Mutating a minibinder against bacterial 3-dehydroquinate dehydratase

The target is bacterial 3-dehydroquinate dehydratase: MAPADPTDAARSRAAGTQRRARVMVVHGPNLDLLGEREPGIYGDTSLAELDARLVALGHELGVAVECAQSNAEGTLIDLLHRARRECDAVVINPGGYTHTSVALHDALRALAIPAVEVHLSNLYVREPMRQRSVTAAACRGVIMGLGLDSYLLALRHVVALAAEHAARAPEPAISRGAAPSTTHATTTEPA

The starting minibinder is: SEPEVRVVDEDEGDEIMRKNDKVAVLYVDDDDDDLDDYVRQMRRAAEDAEARGYDDAVAIVVRR

Predicted starting complex, target first:
Amino acid sequence: MAPADPTDAARSRAAGTQRRARVMVVHGPNLDLLGEREPGIYGDTSLAELDARLVALGHELGVAVECAQSNAEGTLIDLLHRARRECDAVVINPGGYTHTSVALHDALRALAIPAVEVHLSNLYVREPMRQRSVTAAACRGVIMGLGLDSYLLALRHVVALAAEHAARAPEPAISRGAAPSTTHATTTEPA
Amino acid sequence: SEPEVRVVDEDEGDEIMRKNDKVAVLYVDDDDDDLDDYVRQMRRAAEDAEARGYDDAVAIVVRR
Repeated sequence: MAPADPTDAARSRAAGTQRRARVMVVHGPNLDLLGEREPGIYGDTSLAELDARLVALGHELGVAVECAQSNAEGTLIDLLHRARRECDAVVINPGGYTHTSVALHDALRALAIPAVEVHLSNLYVREPMRQRSVTAAACRGVIMGLGLDSYLLALRHVVALAAEHAARAPEPAISRGAAPSTTHATTTEPA
Repeated sequence: SEPEVRVVDEDEGDEIMRKNDKVAVLYVDDDDDDLDDYVRQMRRAAEDAEARGYDDAVAIVVRR
């Protein structure tokens, strides 16, 4: 609750400590029920416990991790806009918006920083409506089917991507992500 | 035992994601000259998954 001592912040910078990279982990709809539904598949770990593990792993990796969850598409977009301004990378589980949200896709494409999409289970072995990710096309990678470890592995990976991204003095995402691939948007029935 | 990292196109990548329960994917643009770096990054991710007990996870690089 008490604000950080300004002398402590100045001492950290003066001791040669570089500004820590920041990663935002964004949880989409229904992830606030983690640990309450389908514990045989995902275990009984709550979202708060997952977030604590992510923050702890961030500390081990030398990065600051902020976690946020929303069921509302607009709030998720606002989080991504804030991450664009304040963070170096994103890990996102878009929940059901994975399959439908062009708006979230466009927010991800505008980021200018690497994003990795995650899912607790593999989306493509489920219902037909879940067999395409609209949002993954705007991400640098996807990790799915490893339960909570999907997030933890994505965090390790996106930290590496962020370090490479920072070393290259990146351009704004809008200028880089304007041209989609010609093979984009194929609808394919599963085999 | 060591996970294989394949470089595939989008259609094969989609098929692999449908056929396997546990998948890690890194996307690269066709005109990206750093493909070997991305394969190395994905191999490290695959090794991390194996170390955590996921030796059945499939790691791929998808050229798009």

All structures are computer models, and every effect on binding is predicted from them rather than measured.

The first mutant is Met17→Leu, in the binder's first helix, where methionine rests against target Tyr124 and Met144 and makes a backbone hydrogen bond to Asn122. It is predicted to bind worse than the starting design, which remains the incumbent, the best design so far. Leucine keeps the same partners, so the cause is unclear, though its shorter, branched side chain may fit them less well.

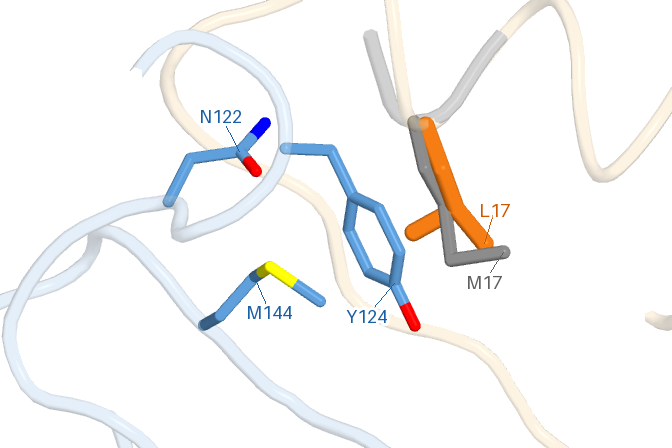
Met17→Leu beside target Asn122, Tyr124 and Met144, with the old side chain gray, the new one orange and target residues blue. Only one of the repeated predictions is pictured each time, with dashes for its possible hydrogen bonds; the text counts only contacts that most of the models share.

Arg52→Asn changes a second-helix residue that forms a salt bridge with target Asp149 and lies near the like-charged Arg156. Predicted binding is worse. Asparagine only grazes target Leu153, suggesting that the salt bridge is worth more than any relief from repulsion.

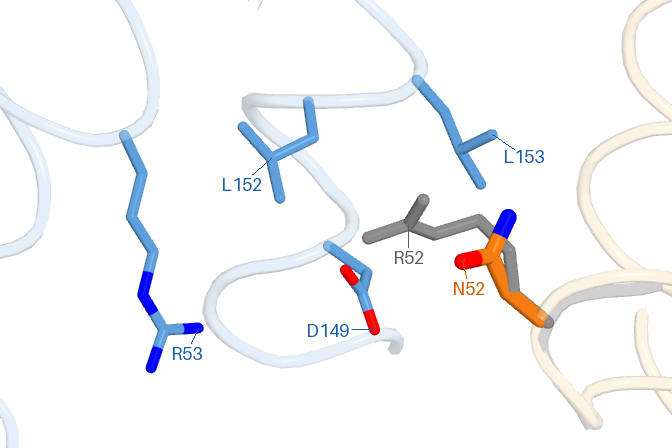
Arg52→Asn with target Arg53, Asp149, Leu152 and Leu153.

Val25→Arg falls in the binder's first strand, where valine pairs backbone to backbone with target Val142. This mutant is predicted to bind far worse, and it cannot be placed reliably on the target. A long, charged side chain probably disrupts the close approach that strand pairing needs.

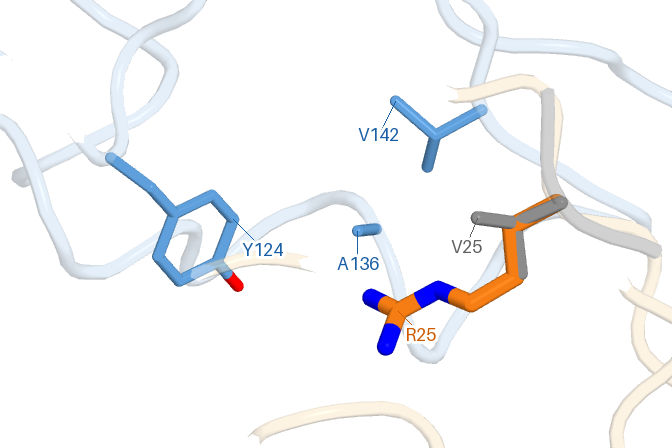
Val25→Arg with target Tyr124, Ala136 and Val142.

In the second helix, Met42→Phe replaces a residue that just brushes target His157. The prediction is for worse binding. Phenylalanine engages His157 no more closely, so the rigid ring may disturb the binder's own packing while offering the target little.

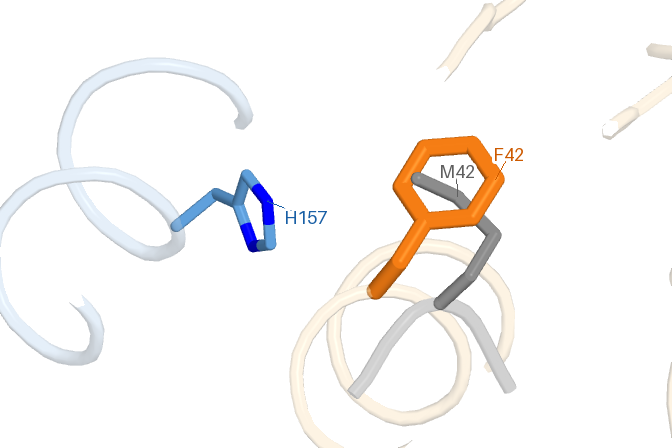
Met42→Phe near target His157.

Ala45→Lys lengthens a side chain on the same helix that scarcely reaches target Leu153. It is predicted to bind worse than the incumbent. Lysine lies against target His157, while binder Leu26 loses contact with target Arg140. The added reach may be outweighed by placing a positive charge near target Arg156.

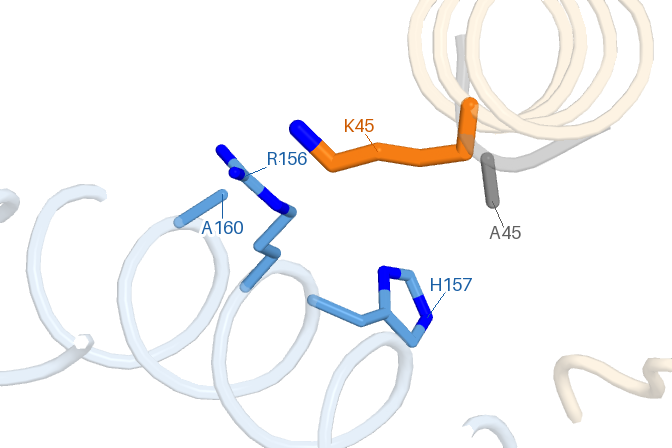
Ala45→Lys with target Arg156, His157 and Ala160.

Arg64→Gln alters the binder's last residue, which hydrogen-bonds to the backbone of target Ala136, Ala137 and Cys139. Modelled binding worsens. Glutamine finds no lasting contact, probably because it lacks the length and spread of hydrogen-bond donors that let arginine engage neighboring carbonyls at a helix end.

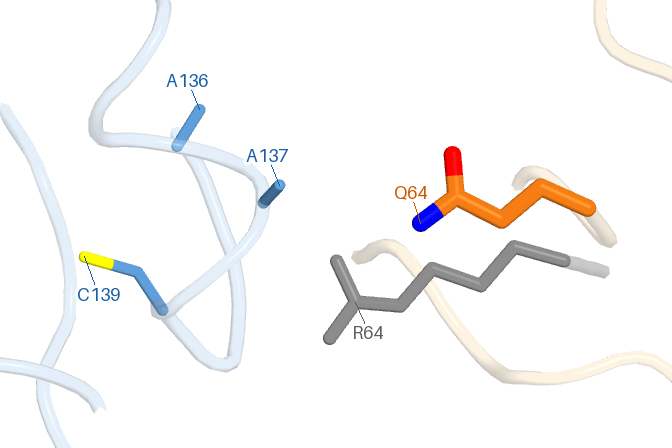
Arg64→Gln with target Ala136, Ala137 and Cys139.

Tyr54→Lys replaces a loop residue that nestles against target Leu146 and Asp149, hydrogen-bonding to Asp149 and the Leu146 backbone. The mutant is expected to bind worse. Lysine still touches Leu146 and forms a salt bridge with Asp149, but that apparently does not replace the fit of a flat ring against both.

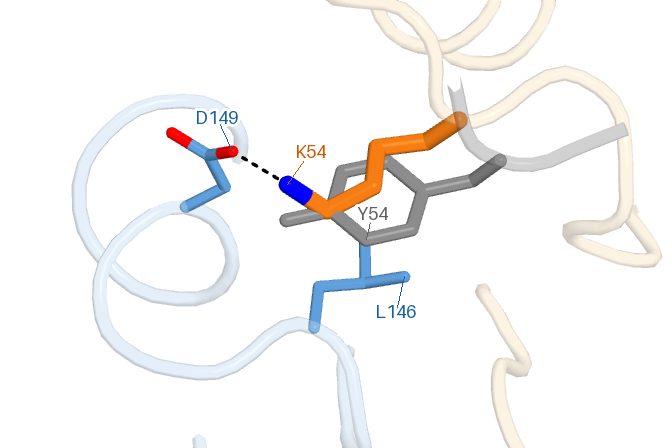
Tyr54→Lys with target Leu146 and Asp149.

Lys22→Phe sits in the first strand, where lysine lies along target Gly145 and Leu146. Binding is predicted to be worse. The binder adopts a different pose, with phenylalanine against target Val55, Gly58, His59, Val63 and Ala64. An exposed hydrophobic ring may favor a competing patch over the original site.

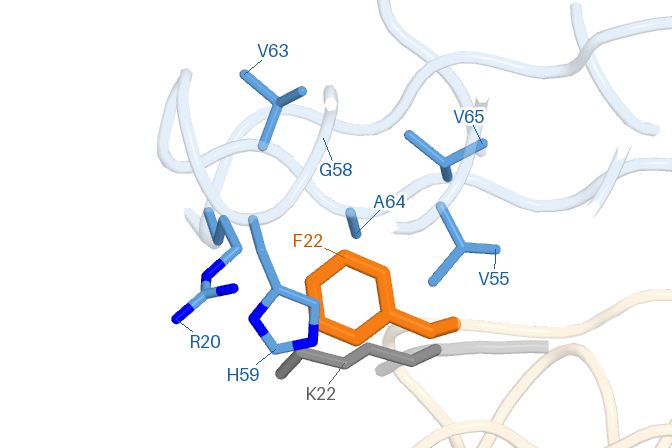
Lys22→Phe, with the old binder overlaid on the new pose, near target Val55, Gly58, His59, Val63 and Ala64.

Asp21→Leu changes the preceding loop residue, which skims target Asn122, Val125, Met144 and Gly145. The computed outcome is worse binding. Leucine settles against Val125, while the salt bridge between binder Asp14 and target Arg132 disappears. These contacts do not settle the cause, although aspartate often suits turns better than leucine does.

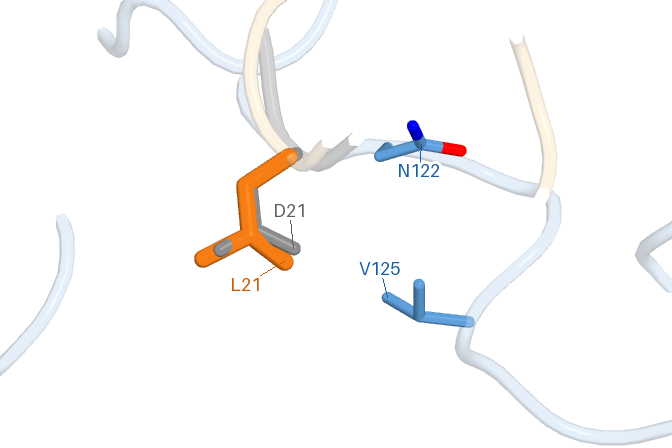
Asp21→Leu with target Asn122 and Val125.

Val23→Phe enlarges a strand residue whose backbone pairs with that of target Met144. It is predicted to bind worse. The pairing survives and the ring meets target Asn122, Tyr124 and Met144, but binder Met17 loses its hold on Met144. The ring seems to compete for a surface that is already occupied.

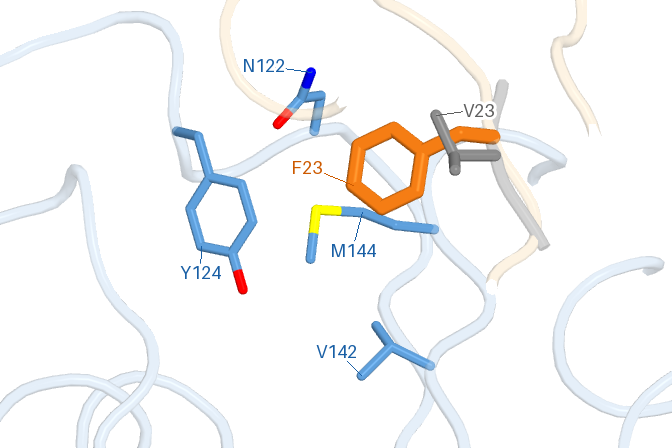
Val23→Phe with target Asn122, Tyr124, Val142 and Met144.

Asp34→Pro lies in the loop before the second helix, where aspartate forms a salt bridge with target Arg168. This mutant is predicted to bind better and becomes the incumbent. Proline touches target Glu164, and binder Gln41 gains contact with target Ala160, although the salt bridges of binder Asp34 and Asp14 are gone. Proline may help by stiffening the loop and removing a charge from a very acidic stretch.

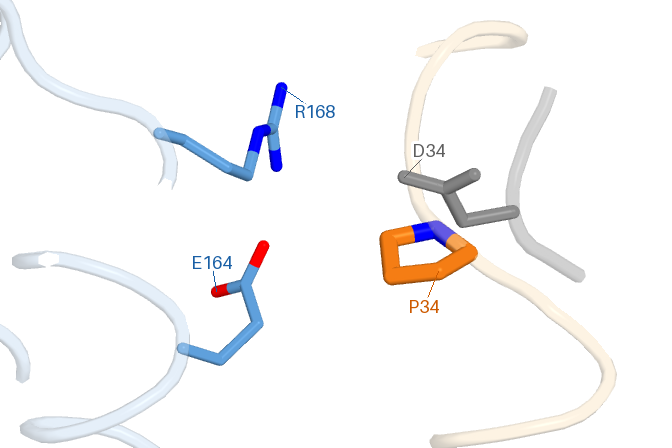
Asp34→Pro with target Glu164 and Arg168.

On that background, Tyr54→His exchanges the ring that contacts and hydrogen-bonds to target Leu146 and Asp149. Predicted binding is better, and the mutation is carried forward. Histidine gives up the bond to the Leu146 backbone but still fits against both residues and bonds to Asp149. Elsewhere, binder Tyr38 gains a hydrogen bond to target Arg168, and binder Arg52 is no longer close to target Arg156. Together with the lysine result, this suggests that a polar ring suits the position.

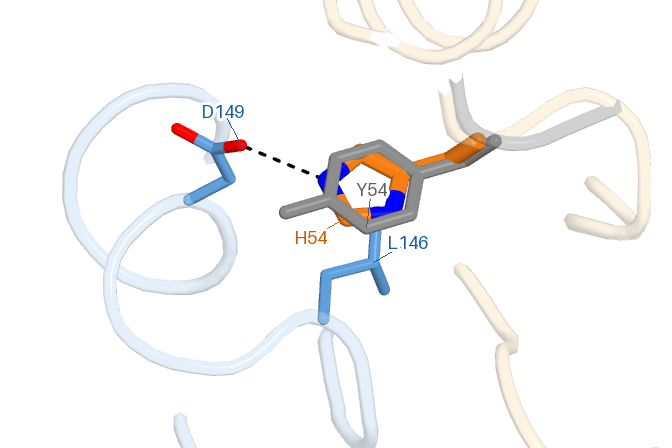
Tyr54→His with target Leu146 and Asp149.

Tyr27→Phe removes the hydroxyl from a strand residue that pairs with the backbone of target Arg140 and covers Arg140, Gly141 and Val142. The mutant is predicted to bind about as well, so the incumbent stays. Phenylalanine keeps those contacts and adds target Ala136, implying that the hydroxyl contributes little.

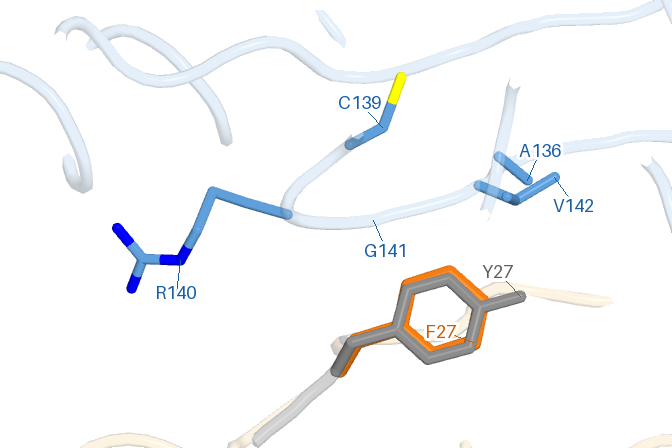
Tyr27→Phe, with the old binder overlaid on the new pose, near target Ala136, Cys139, Arg140, Gly141 and Val142.

Arg64→Phe returns to the terminal arginine and its bonds to the backbone of target Ala136, Ala137 and Cys139. The prediction is for far worse binding. Phenylalanine makes no stable contact, and binder Tyr38 loses its bond to target Arg168. The ring has no hydrogen-bond donors, so, as with glutamine, the likely cost is a lost anchor.

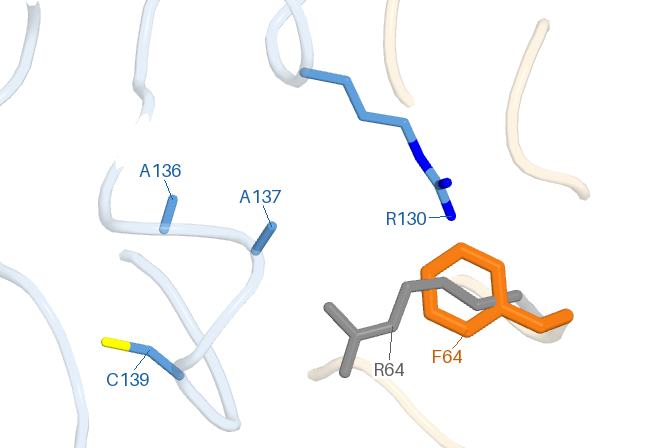
Arg64→Phe with target Arg130, Ala136, Ala137 and Cys139.

Asp32→Asn neutralizes a binder loop residue with no persistent partner on the target. Predicted binding is essentially unchanged, and the mutation is not kept. Asparagine finds no partner either, so this charge appears to matter little to the interface.

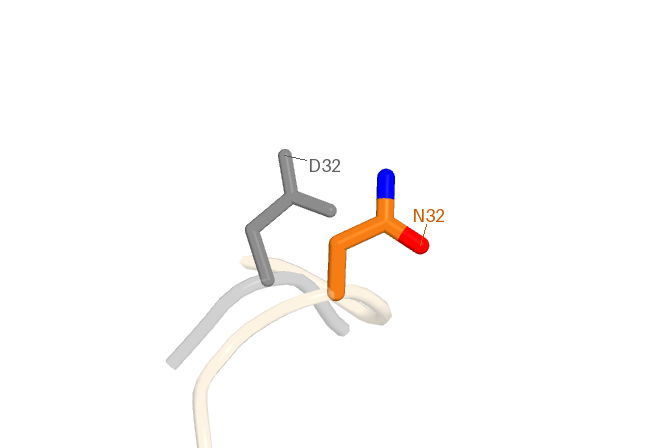
Asp32→Asn, with no target residue near enough to draw.

Ala45→Leu revisits the second-helix alanine at the fringe of target Leu153. The mutant is predicted to bind better and takes over as the incumbent. Leucine leans against target His157, and binder Gln41 picks up a hydrogen bond to target Glu164. Lysine also reaches His157, in an earlier background, so the benefit probably comes from filling this space with an uncharged, hydrophobic group.

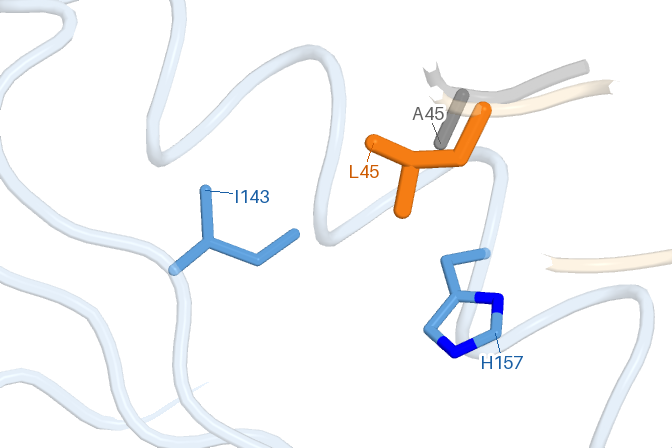
Ala45→Leu with target Ile143 and His157.

Gln41→Ile replaces the second-helix glutamine that hydrogen-bonds to target Glu164. Binding is predicted to be about the same, and glutamine stays. Isoleucine lies against target Leu161 and Glu164, and binder Leu45 gains target Ile143 and Leu153 as binder Ala24 loses Ile143. The added packing seems roughly to offset what is lost.

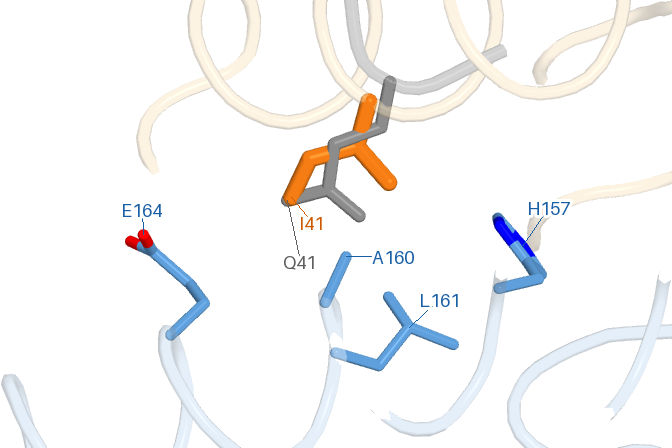
Gln41→Ile with target His157, Ala160, Leu161 and Glu164.

The best design overall is Asp34→Pro + Ala45→Leu + Tyr54→His, predicted to bind far better than the start, with a confidently modelled interface: SEPEVRVVDEDEGDEIMRKNDKVAVLYVDDDDDPLDDYVRQMRRLAEDAEARGHDDAVAIVVRR

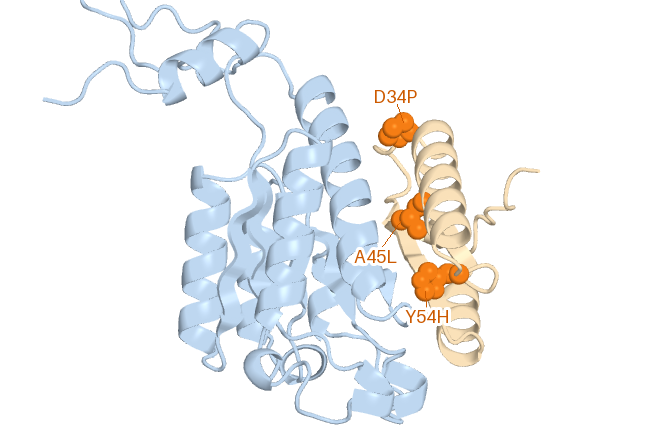
The final complex, with the target pale blue, the binder pale orange and the mutated side chains as orange spheres.

Against this target, the predictions favor a binder strand whose backbone, at Val23, Val25 and Tyr27, pairs with target Met144, Val142 and Arg140. They favor keeping compact valines at binder positions 23 and 25, while either tyrosine or phenylalanine serves at 27. Flanking the pairing, the binder's flexible Met17 covers target Tyr124 and Met144, and its Leu26 meets target Arg140, His157 and Leu161.

Around that core, the models prefer arginine at binder position 64 to grip the target backbone, and arginine at 52 with a polar ring at 54, best of those tried histidine, to engage target Asp149. They also prefer leucine at 45 against target His157 and proline at 34 near target Glu164 and Arg168. Binder positions 32 and 41 tolerate the substitutions tried.

The predictions argue against removing either of those arginines, putting a long charged side chain at binder position 25, 45 or 54, placing leucine at 17 or 21, or adding phenylalanine at 22, 23 or 42. Several of these mutations create contacts and still lower predicted binding, so each new contact is best weighed against what it displaces.